The target is an IS110 family transposase from Hyphomicrobiales, and the sequence shown may be only one domain of it.

Target sequence: MPRTSPSRLARDLTPVHSHAAAVDIGATMHVAAVSPRCDPEPVRTFGTFTGDLQRLADWFEPCRVATVALEATGVSWIPLYEVLTQRGFAVS

The binder is a nanobody, and its starting sequence was: EVQLVESGGGLVQAGGSLRLFCAASGFTFEDYVIAWLRQAPGKRREWVALITSSGRTLYADSVKDRFTISRDNAKNTVSLQMNSLKPEDTAIYFCARHSNGDYDLWGQGTQVTVSS

Structure prediction before any mutation:
């Protein structure tokens, strides 16, 4: 975490949803969503290979995503969790 | 040529139903994620629903339980069944092909107008 949380006061005044993303985890592809305020095409899909997961993370950065919610069954989420946490996203 | 063509739009009373179709020309849908998006006058385009190549579906909260997306790979079409329509569903509806993080092909759109 930065020394000052960039969203402490913003959490009280602005919705967290503008910096939140969600990923629906699949075995062969993931469906990822960001706020429509960040991208006019806020829902995109990515493959499951490491390069695809890095591209997903690359998309989240200009959208200023801070938190990511993963929806999954089984263990298919683990590689994405590792990529996202390595890249500095807060994953729940 | 590679194209997407939407059809099935029209005027319908609130509470009514309408079914939209998206047909591919020049390629097959079976390997692609297909999405529906819509744009109301004076508003930004918004995502509505998608269906993956394996048939999994995802919906925007505003249409969940009212709209159903489906695909028929044999006919090379995707459809959007819209039930319990509301005036706020009035928009131009587009189908789009999604691959590799991008929406790379768009239809021209079909108008849906829901009267009160």

The structures and the changes in binding described here all come from a computer model that judges predicted interfaces; nothing was measured in a laboratory.

The first round tried His98Asp, in the nanobody's CDR3 loop, and the predicted effect was strongly positive. (Residue numbers simply count along each chain.) His98 had packed against the target's Arg44 and Thr45, and its side chain hydrogen-bonded to Thr45, both backbone and side chain. Asp98 kept the hydrogen bonds without the packing, while the binder's Tyr103 gained contact with the target's Arg44. A likely reason is charge: an acidic residue suits a spot beside a positive arginine. Asp98 was carried forward in the best design so far.

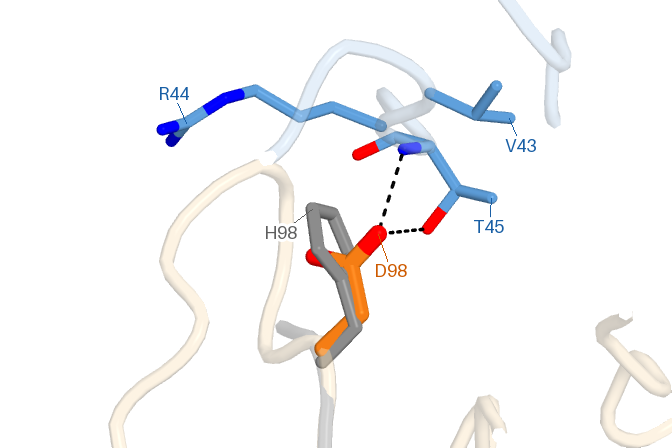
His98Asp, with the old side chain in gray, the new one in orange and the target's Val43, Arg44 and Thr45 in blue. Each close-up shows one of several predicted models, with close polar atoms joined by dashes; only those that persist from model to model count as bonds in the text.

Next came Ser53Thr + Tyr103Ile, in CDR2 and CDR3, and this pair was expected to hurt binding badly. Ser53 had only grazed the target's Met29. Tyr103 had done much more, packing on Glu41 and Arg44 and hydrogen-bonding through its side chain to the backbone of Val43. The model found no reliable placement for the variant. Isoleucine cannot make tyrosine's hydrogen bond, which may be part of the problem, but this round could not separate the two changes. The best design stayed as it was.

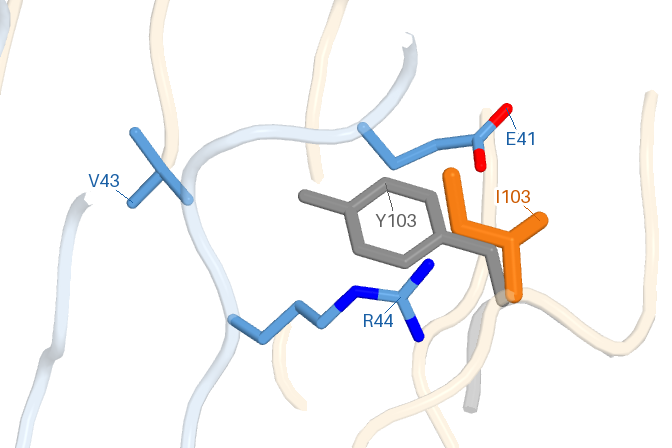
Tyr103Ile, with the target's Glu41, Val43 and Arg44.

Leu58Gln + Gly101Asn followed, and the predicted effect was strongly negative. In CDR2, Leu58 had packed against the target's Leu13 and Val31. In CDR3, Gly101 had used its backbone to hydrogen-bond with the target's Arg44 and with the backbone of Thr45. Neither set of contacts could be confirmed afterwards, because the predicted complex was too uncertain. Polar glutamine seems a poor match for those greasy neighbors, and asparagine adds bulk where glycine had none, but the blame cannot be divided. The pair was dropped.

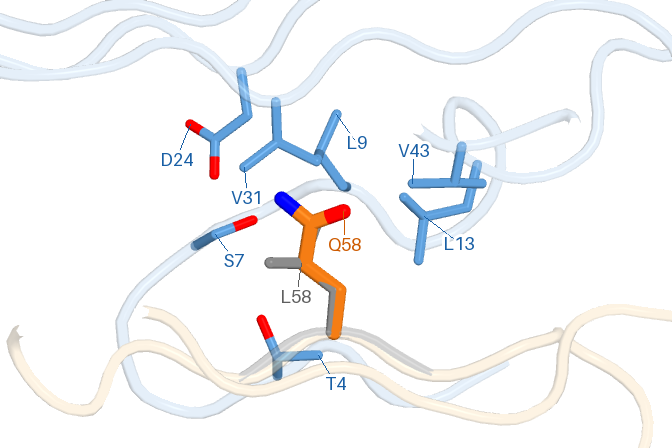
Leu58Gln, with target residues including Leu13, Asp24, Val31 and Val43.

Asp98Asn, a single substitution in CDR3, was expected to hurt binding badly. Asp98 had been hydrogen-bonding to the target's Thr45, and with asparagine the model no longer committed to a binding pose. The two side chains are nearly the same size, so the lost negative charge is the most plausible cause, given that the target's Arg44 is close by. Asp98 stayed.

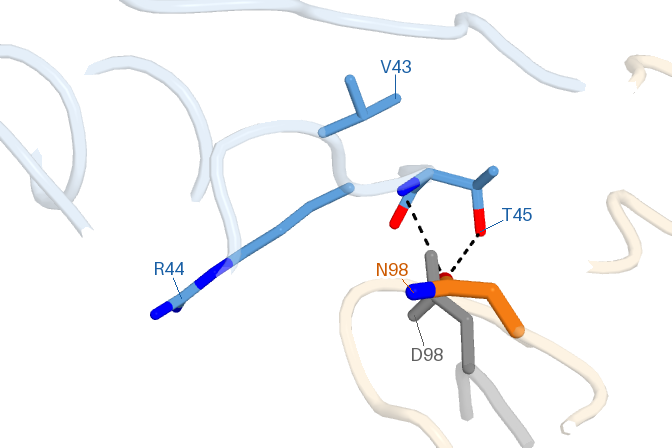
Asp98Asn, with the target's Val43, Arg44 and Thr45.

The following round combined Asp98Glu + Tyr103Ile, both in CDR3, and the predicted harm was again large. At stake were Asp98's hydrogen bonds to Thr45 and Tyr103's contacts with Glu41, Arg44 and Val43, and the prediction gave no dependable view of either site. Glutamate keeps the negative charge but is longer, so it may not fit where aspartate did. With Tyr103 changed at the same time, that remains a guess. The best design was unchanged.

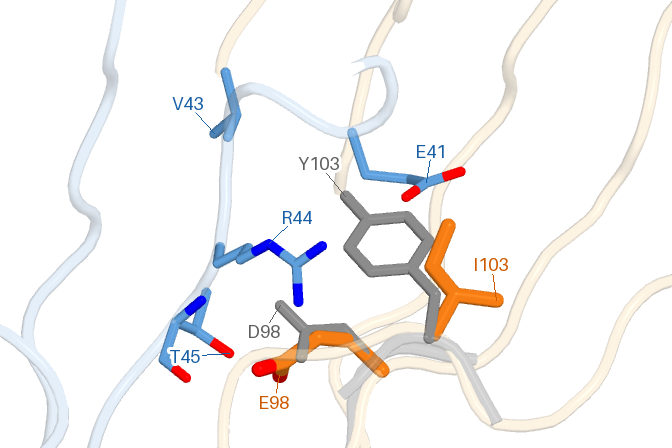
Asp98Glu and Tyr103Ile, with the target's Glu41, Val43, Arg44 and Thr45.

Thr52Glu, in CDR2, had a strongly negative predicted effect. Thr52 had rested against the target's Met29, and once glutamate replaced it the modelled interface could not be trusted. Putting a charged side chain against hydrophobic methionine is probably unfavorable, and here no second substitution clouds the result. Thr52 was kept.

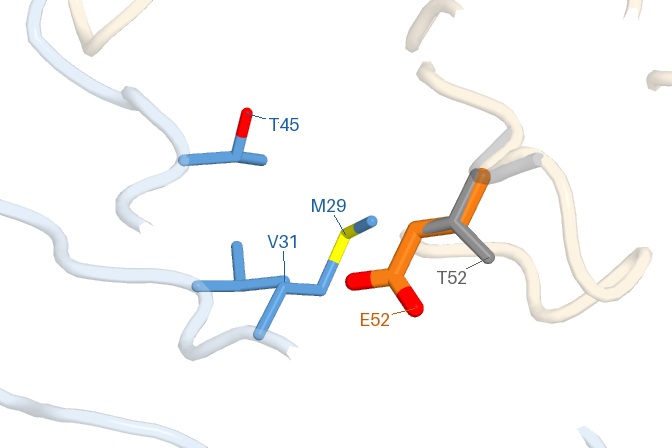
Thr52Glu, with the target's Met29, Val31 and Thr45.

Phe29Ile + Glu30Lys, in CDR1, was expected to hurt binding, by a clear margin though not as drastically as the rounds just before it. Neither position had a steady contact with the target, before or after. The contacts therefore do not explain the loss, and the pair was set aside.

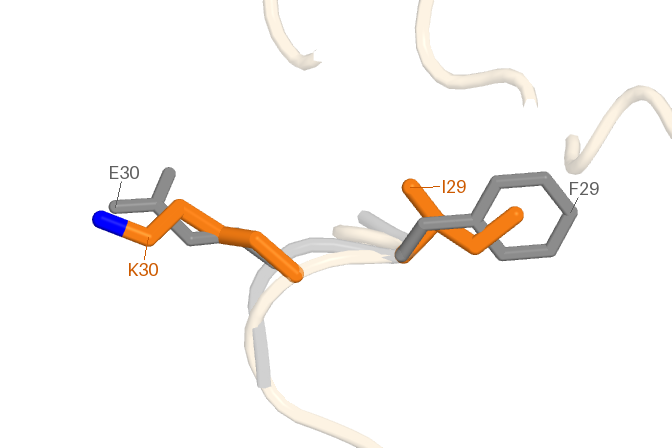
Phe29Ile and Glu30Lys, with no target residue close enough to be drawn.

In the next round, Thr52Ser + Tyr103Gly was expected to do serious harm. Thr52 had packed on the target's Met29, and Tyr103 had held Glu41, Arg44 and the backbone of Val43. The model could not place the variant with any confidence. Glycine has no side chain to replace what tyrosine was doing, which probably matters, though the effect of the milder serine change is hidden within the pair. Nothing was carried forward.

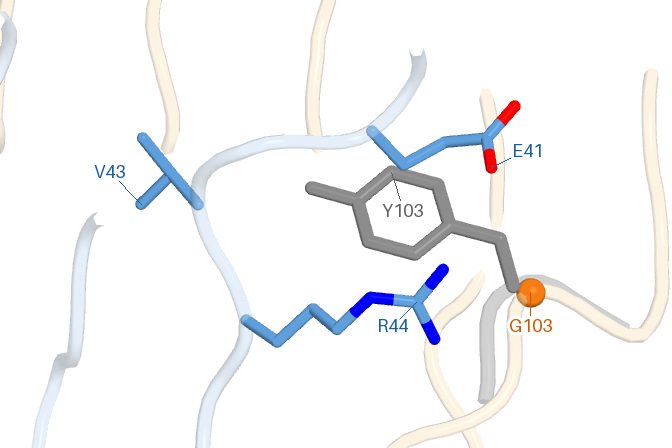
Tyr103Gly, with the target's Glu41, Val43 and Arg44.

Val33Ala + Ser53Asn, in CDR1 and CDR2, was expected to help. Val33 had packed on the target's Met29 and Thr45; the smaller Ala33 touched only Thr45. Asn53 took up the contact with Met29 that Ser53 had scarcely made. Nearby, the binder's Leu50 now packed on Thr45, and Asp98 packed on both Arg44 and Thr45. Trimming one side chain while enlarging another may have let the surfaces settle closer together, but the two were never tested apart. Both entered the best design so far.

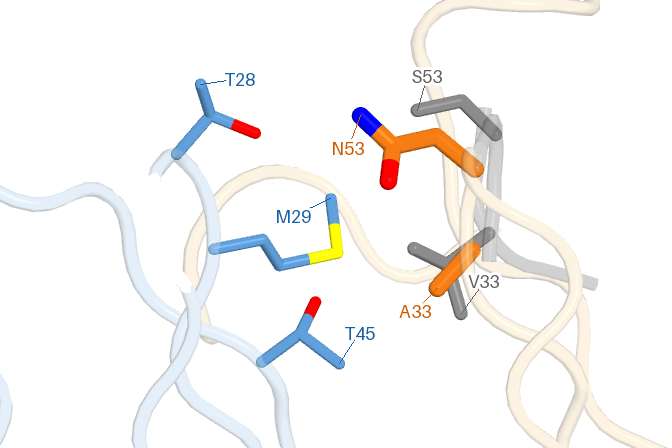
Val33Ala and Ser53Asn, with the target's Thr28, Met29 and Thr45.

Leu50Gln, in CDR2, carried a strongly negative predicted effect. Leu50 had been packing on the target's Thr45, and the glutamine version gave no pose worth reading. Swapping a hydrophobic side chain for a polar one of similar size probably costs favorable burial here. Leu50 remained in place.

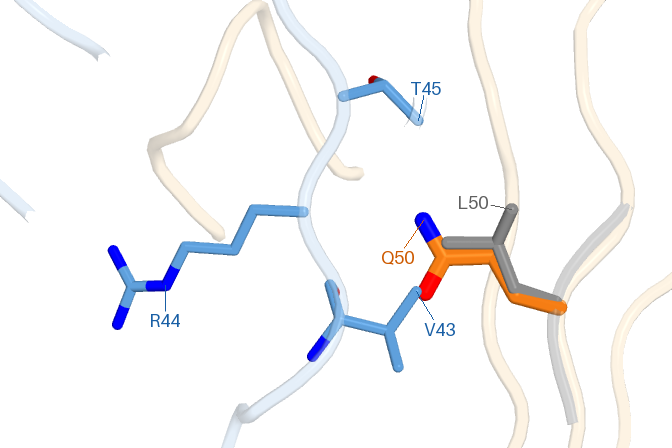
Leu50Gln, with the target's Val43, Arg44 and Thr45.

Tyr103Ile, this time on its own, was expected to hurt binding badly. Tyr103 still packed on the target's Glu41 and Arg44 and hydrogen-bonded to Val43's backbone, and with isoleucine the model again failed to settle on an interface. This round isolates the change: losing tyrosine's polar, aromatic side chain is enough to spoil the prediction. The best design kept Tyr103.

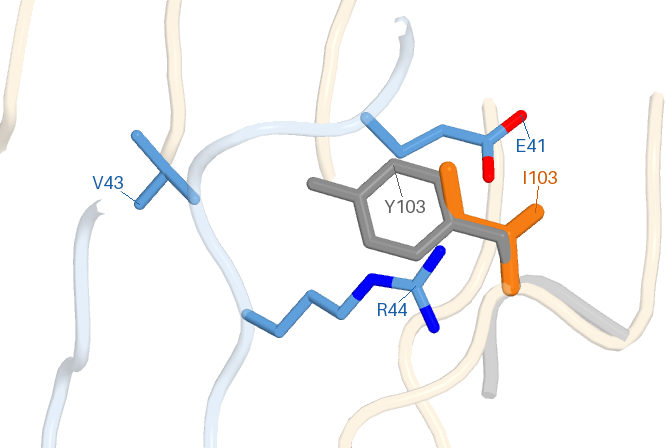
Tyr103Ile, with the target's Glu41, Val43 and Arg44.

Asp31Ser + Gly101Met, in CDR1 and CDR3, had a predicted effect that was heavily negative. Asp31 had only skimmed the target's Met29, whereas Gly101 had made its backbone hydrogen bonds to Arg44 and Thr45. No trustworthy pose came back. The bulk of methionine at a site held by glycine is the likelier culprit, but the pairing leaves that open. Both changes were discarded.

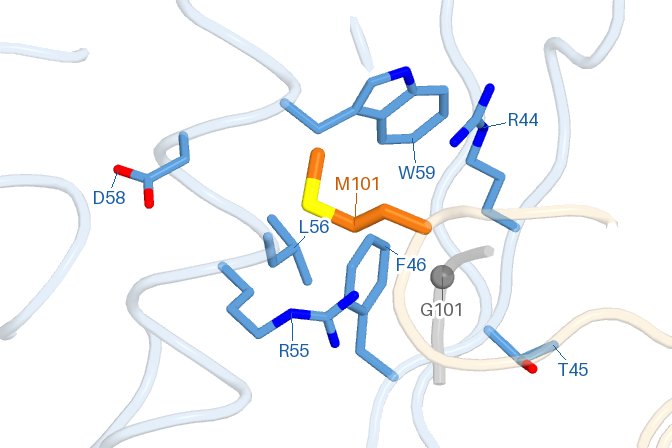
Gly101Met, with target residues including Arg44, Thr45, Phe46 and Arg55.

Ile34Met + Leu58Tyr, in CDR1 and CDR2, was predicted to improve binding. Residue 34 had no steady contact with the target either way. At position 58, leucine had packed on the target's Val31; tyrosine kept that contact, also packed on Asp24 and formed a hydrogen bond with it. Tyrosine's mix of aromatic surface and a polar hydroxyl suits a hydrophobic residue beside an acidic one, though a contribution from Met34 cannot be excluded. The pair became part of the best design so far.

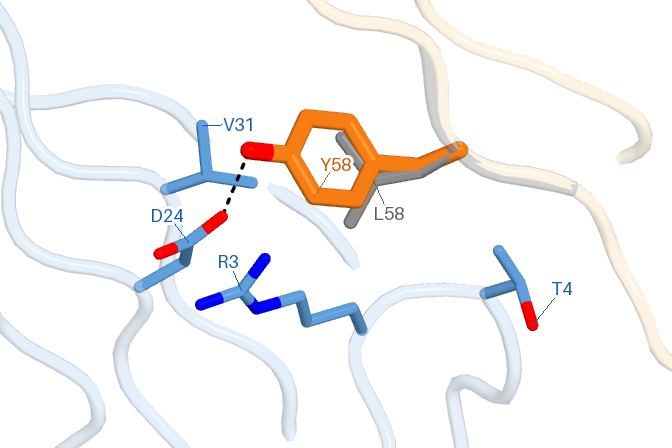
Leu58Tyr, with the target's Arg3, Thr4, Asp24 and Val31.

Tyr103Asp, in CDR3, was expected to weaken binding severely. This time there was a pose to inspect. Tyr103's contacts with Arg44 and Val43 were gone, and Asp103 sat near the target's Glu41, negative beside negative. Tyr58 no longer packed on Asp24, nor Trp106 on Glu41. Some contacts appeared, including a salt bridge from the binder's Asp102 to the target's Arg55, but they did not make up the difference. Charge repulsion is a reasonable explanation, along with the loss of the tyrosine. The best design stood.

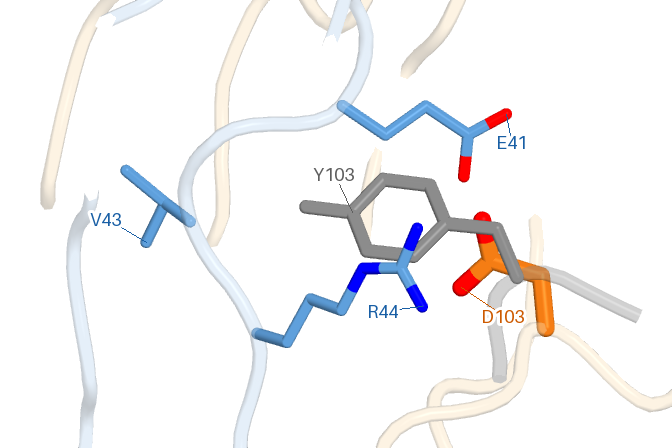
Tyr103Asp, with the target's Glu41, Val43 and Arg44.

Thr52Trp + Gly101Tyr put two large aromatic residues into CDR2 and CDR3, and the predicted effect was strongly negative. Thr52 had packed on the target's Met29, and Gly101 had bonded through its backbone to Arg44 and Thr45. The model offered no firm picture of what replaced them. Too much bulk is the simplest inference, without saying which residue mattered more. Neither was kept.

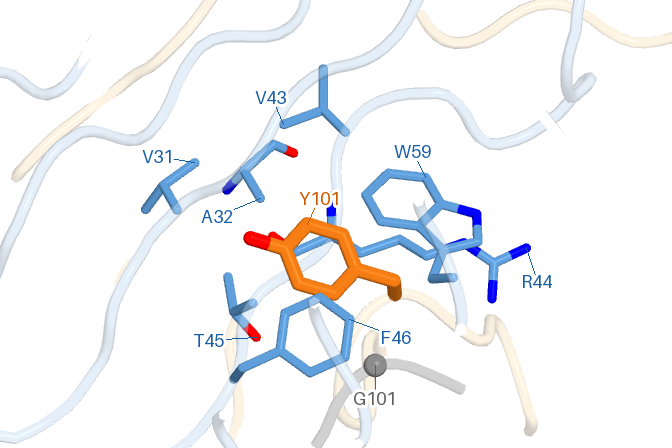
Gly101Tyr, with target residues including Val43, Arg44, Thr45 and Phe46.

Tyr58Glu + Tyr59Gln, both in CDR2, was expected to be very damaging. Tyr58 had hydrogen-bonded to the target's Asp24 and packed on it and Val31, while Tyr59 had no steady contact. The resulting complex could not be modelled with confidence. Glutamate would bring a negative charge toward the already negative Asp24, a likely source of trouble, although Tyr59Gln may have contributed. Tyr58 and Tyr59 both stayed.

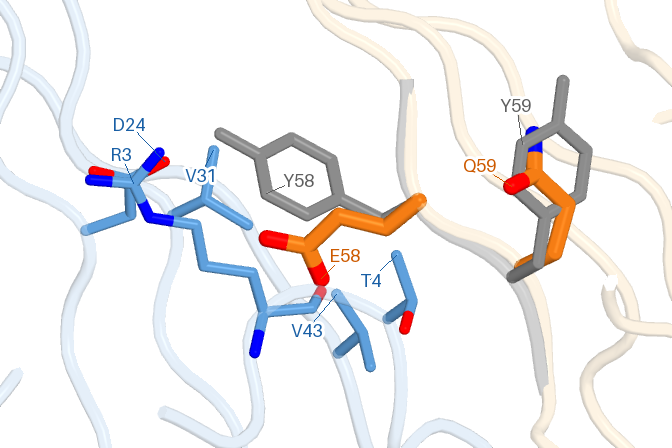
Tyr58Glu and Tyr59Gln, with target residues including Asp24, Val31 and Val43.

Glu30Ser + Asn53Pro, in CDR1 and CDR2, left predicted binding about the same. Residue 30 had no steady contact before or after, and Pro53 packed on the target's Met29 just as Asn53 had. That preserved contact fits the neutral result. With no gain to bank, the best design was not changed.

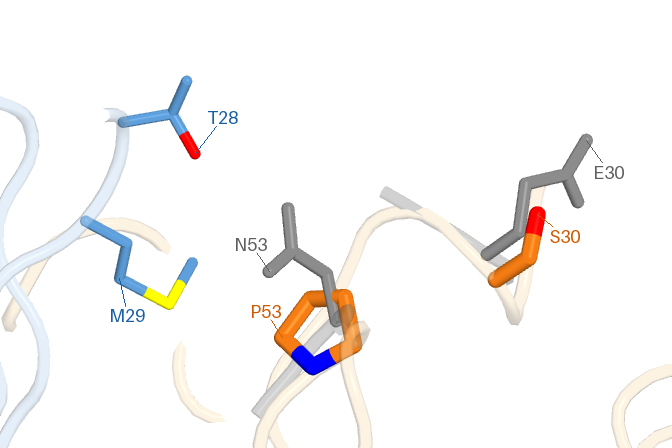
Glu30Ser and Asn53Pro, with the target's Thr28 and Met29.

Gly101Tyr + Tyr103Phe, both in CDR3, was predicted to hurt binding badly. Tyr101 kept the backbone hydrogen bonds to the target's Arg44 and Thr45 and even packed on Arg44 and Phe46. Yet the whole pose shifted. Phe103 made only slight contact with Glu41 and Arg44 and lost the hydrogen bond to Val43, and the binder's Ala33, Arg45 and Trp106 lost their contacts too. Phenylalanine lacks tyrosine's hydroxyl, and the added bulk at 101 may have pushed the loop out of place; the two effects cannot be separated. The pair was rejected.

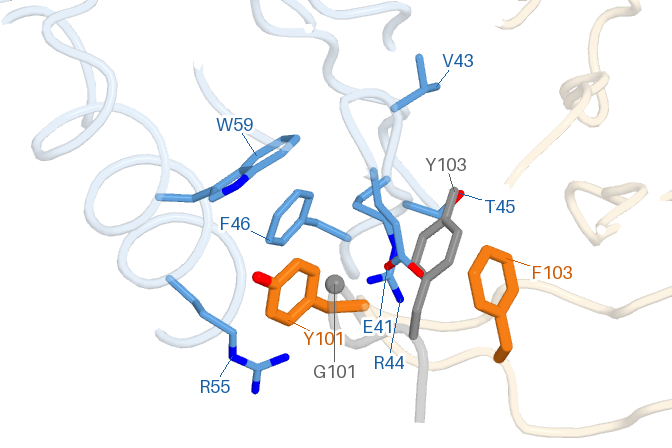
Gly101Tyr and Tyr103Phe, with target residues including Glu41, Val43, Arg44 and Thr45.

The overall best was therefore the design that emerged from the Ile34Met + Leu58Tyr round. It differs from the start by His98Asp, Val33Ala, Ser53Asn, Ile34Met and Leu58Tyr, and its predicted improvement over the start is large.

Final sequence: EVQLVESGGGLVQAGGSLRLFCAASGFTFEDYAMAWLRQAPGKRREWVALITNSGRTYYADSVKDRFTISRDNAKNTVSLQMNSLKPEDTAIYFCARDSNGDYDLWGQGTQVTVSS

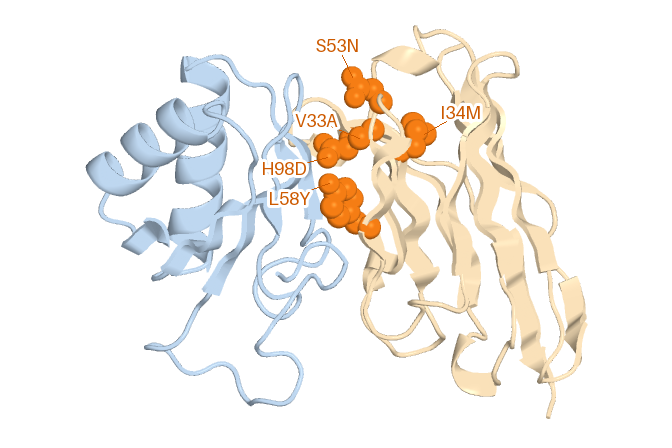
The whole final complex, with the target in pale blue, the binder in pale orange and the side chains that differ from the start as orange spheres.

What the predictions favor for this target is a CDR3 that pairs closely with the stretch from Glu41 to Thr45. Position 98 wants a short, negatively charged side chain: aspartate beat both histidine and asparagine, while glutamate was tried only alongside a harmful change. Position 103 wants tyrosine, since isoleucine and aspartate each failed alone, and glycine and phenylalanine failed in pairs. Position 101 is best left as glycine; every larger residue tried there did badly, though always with a partner.

In CDR2, Leu50 should stay hydrophobic against the target's Thr45, and Thr52 should stay small and uncharged against Met29. Position 53 can hold asparagine or proline, both of which reach Met29. Tyrosine looks best at 58, where it meets Val31 and Asp24, although its gain came together with Ile34Met. In CDR1, alanine at 33 is favored, with the caveat that it arrived with Ser53Asn. Arg45, paired with the target's Glu41, and the framework tryptophans 47 and 106 also support the modelled interface, but were never varied.

The main things to avoid are negative charge facing Glu41 or Asp24, polar or charged replacements where the binder packs on Thr45 or Met29, and extra bulk at Gly101.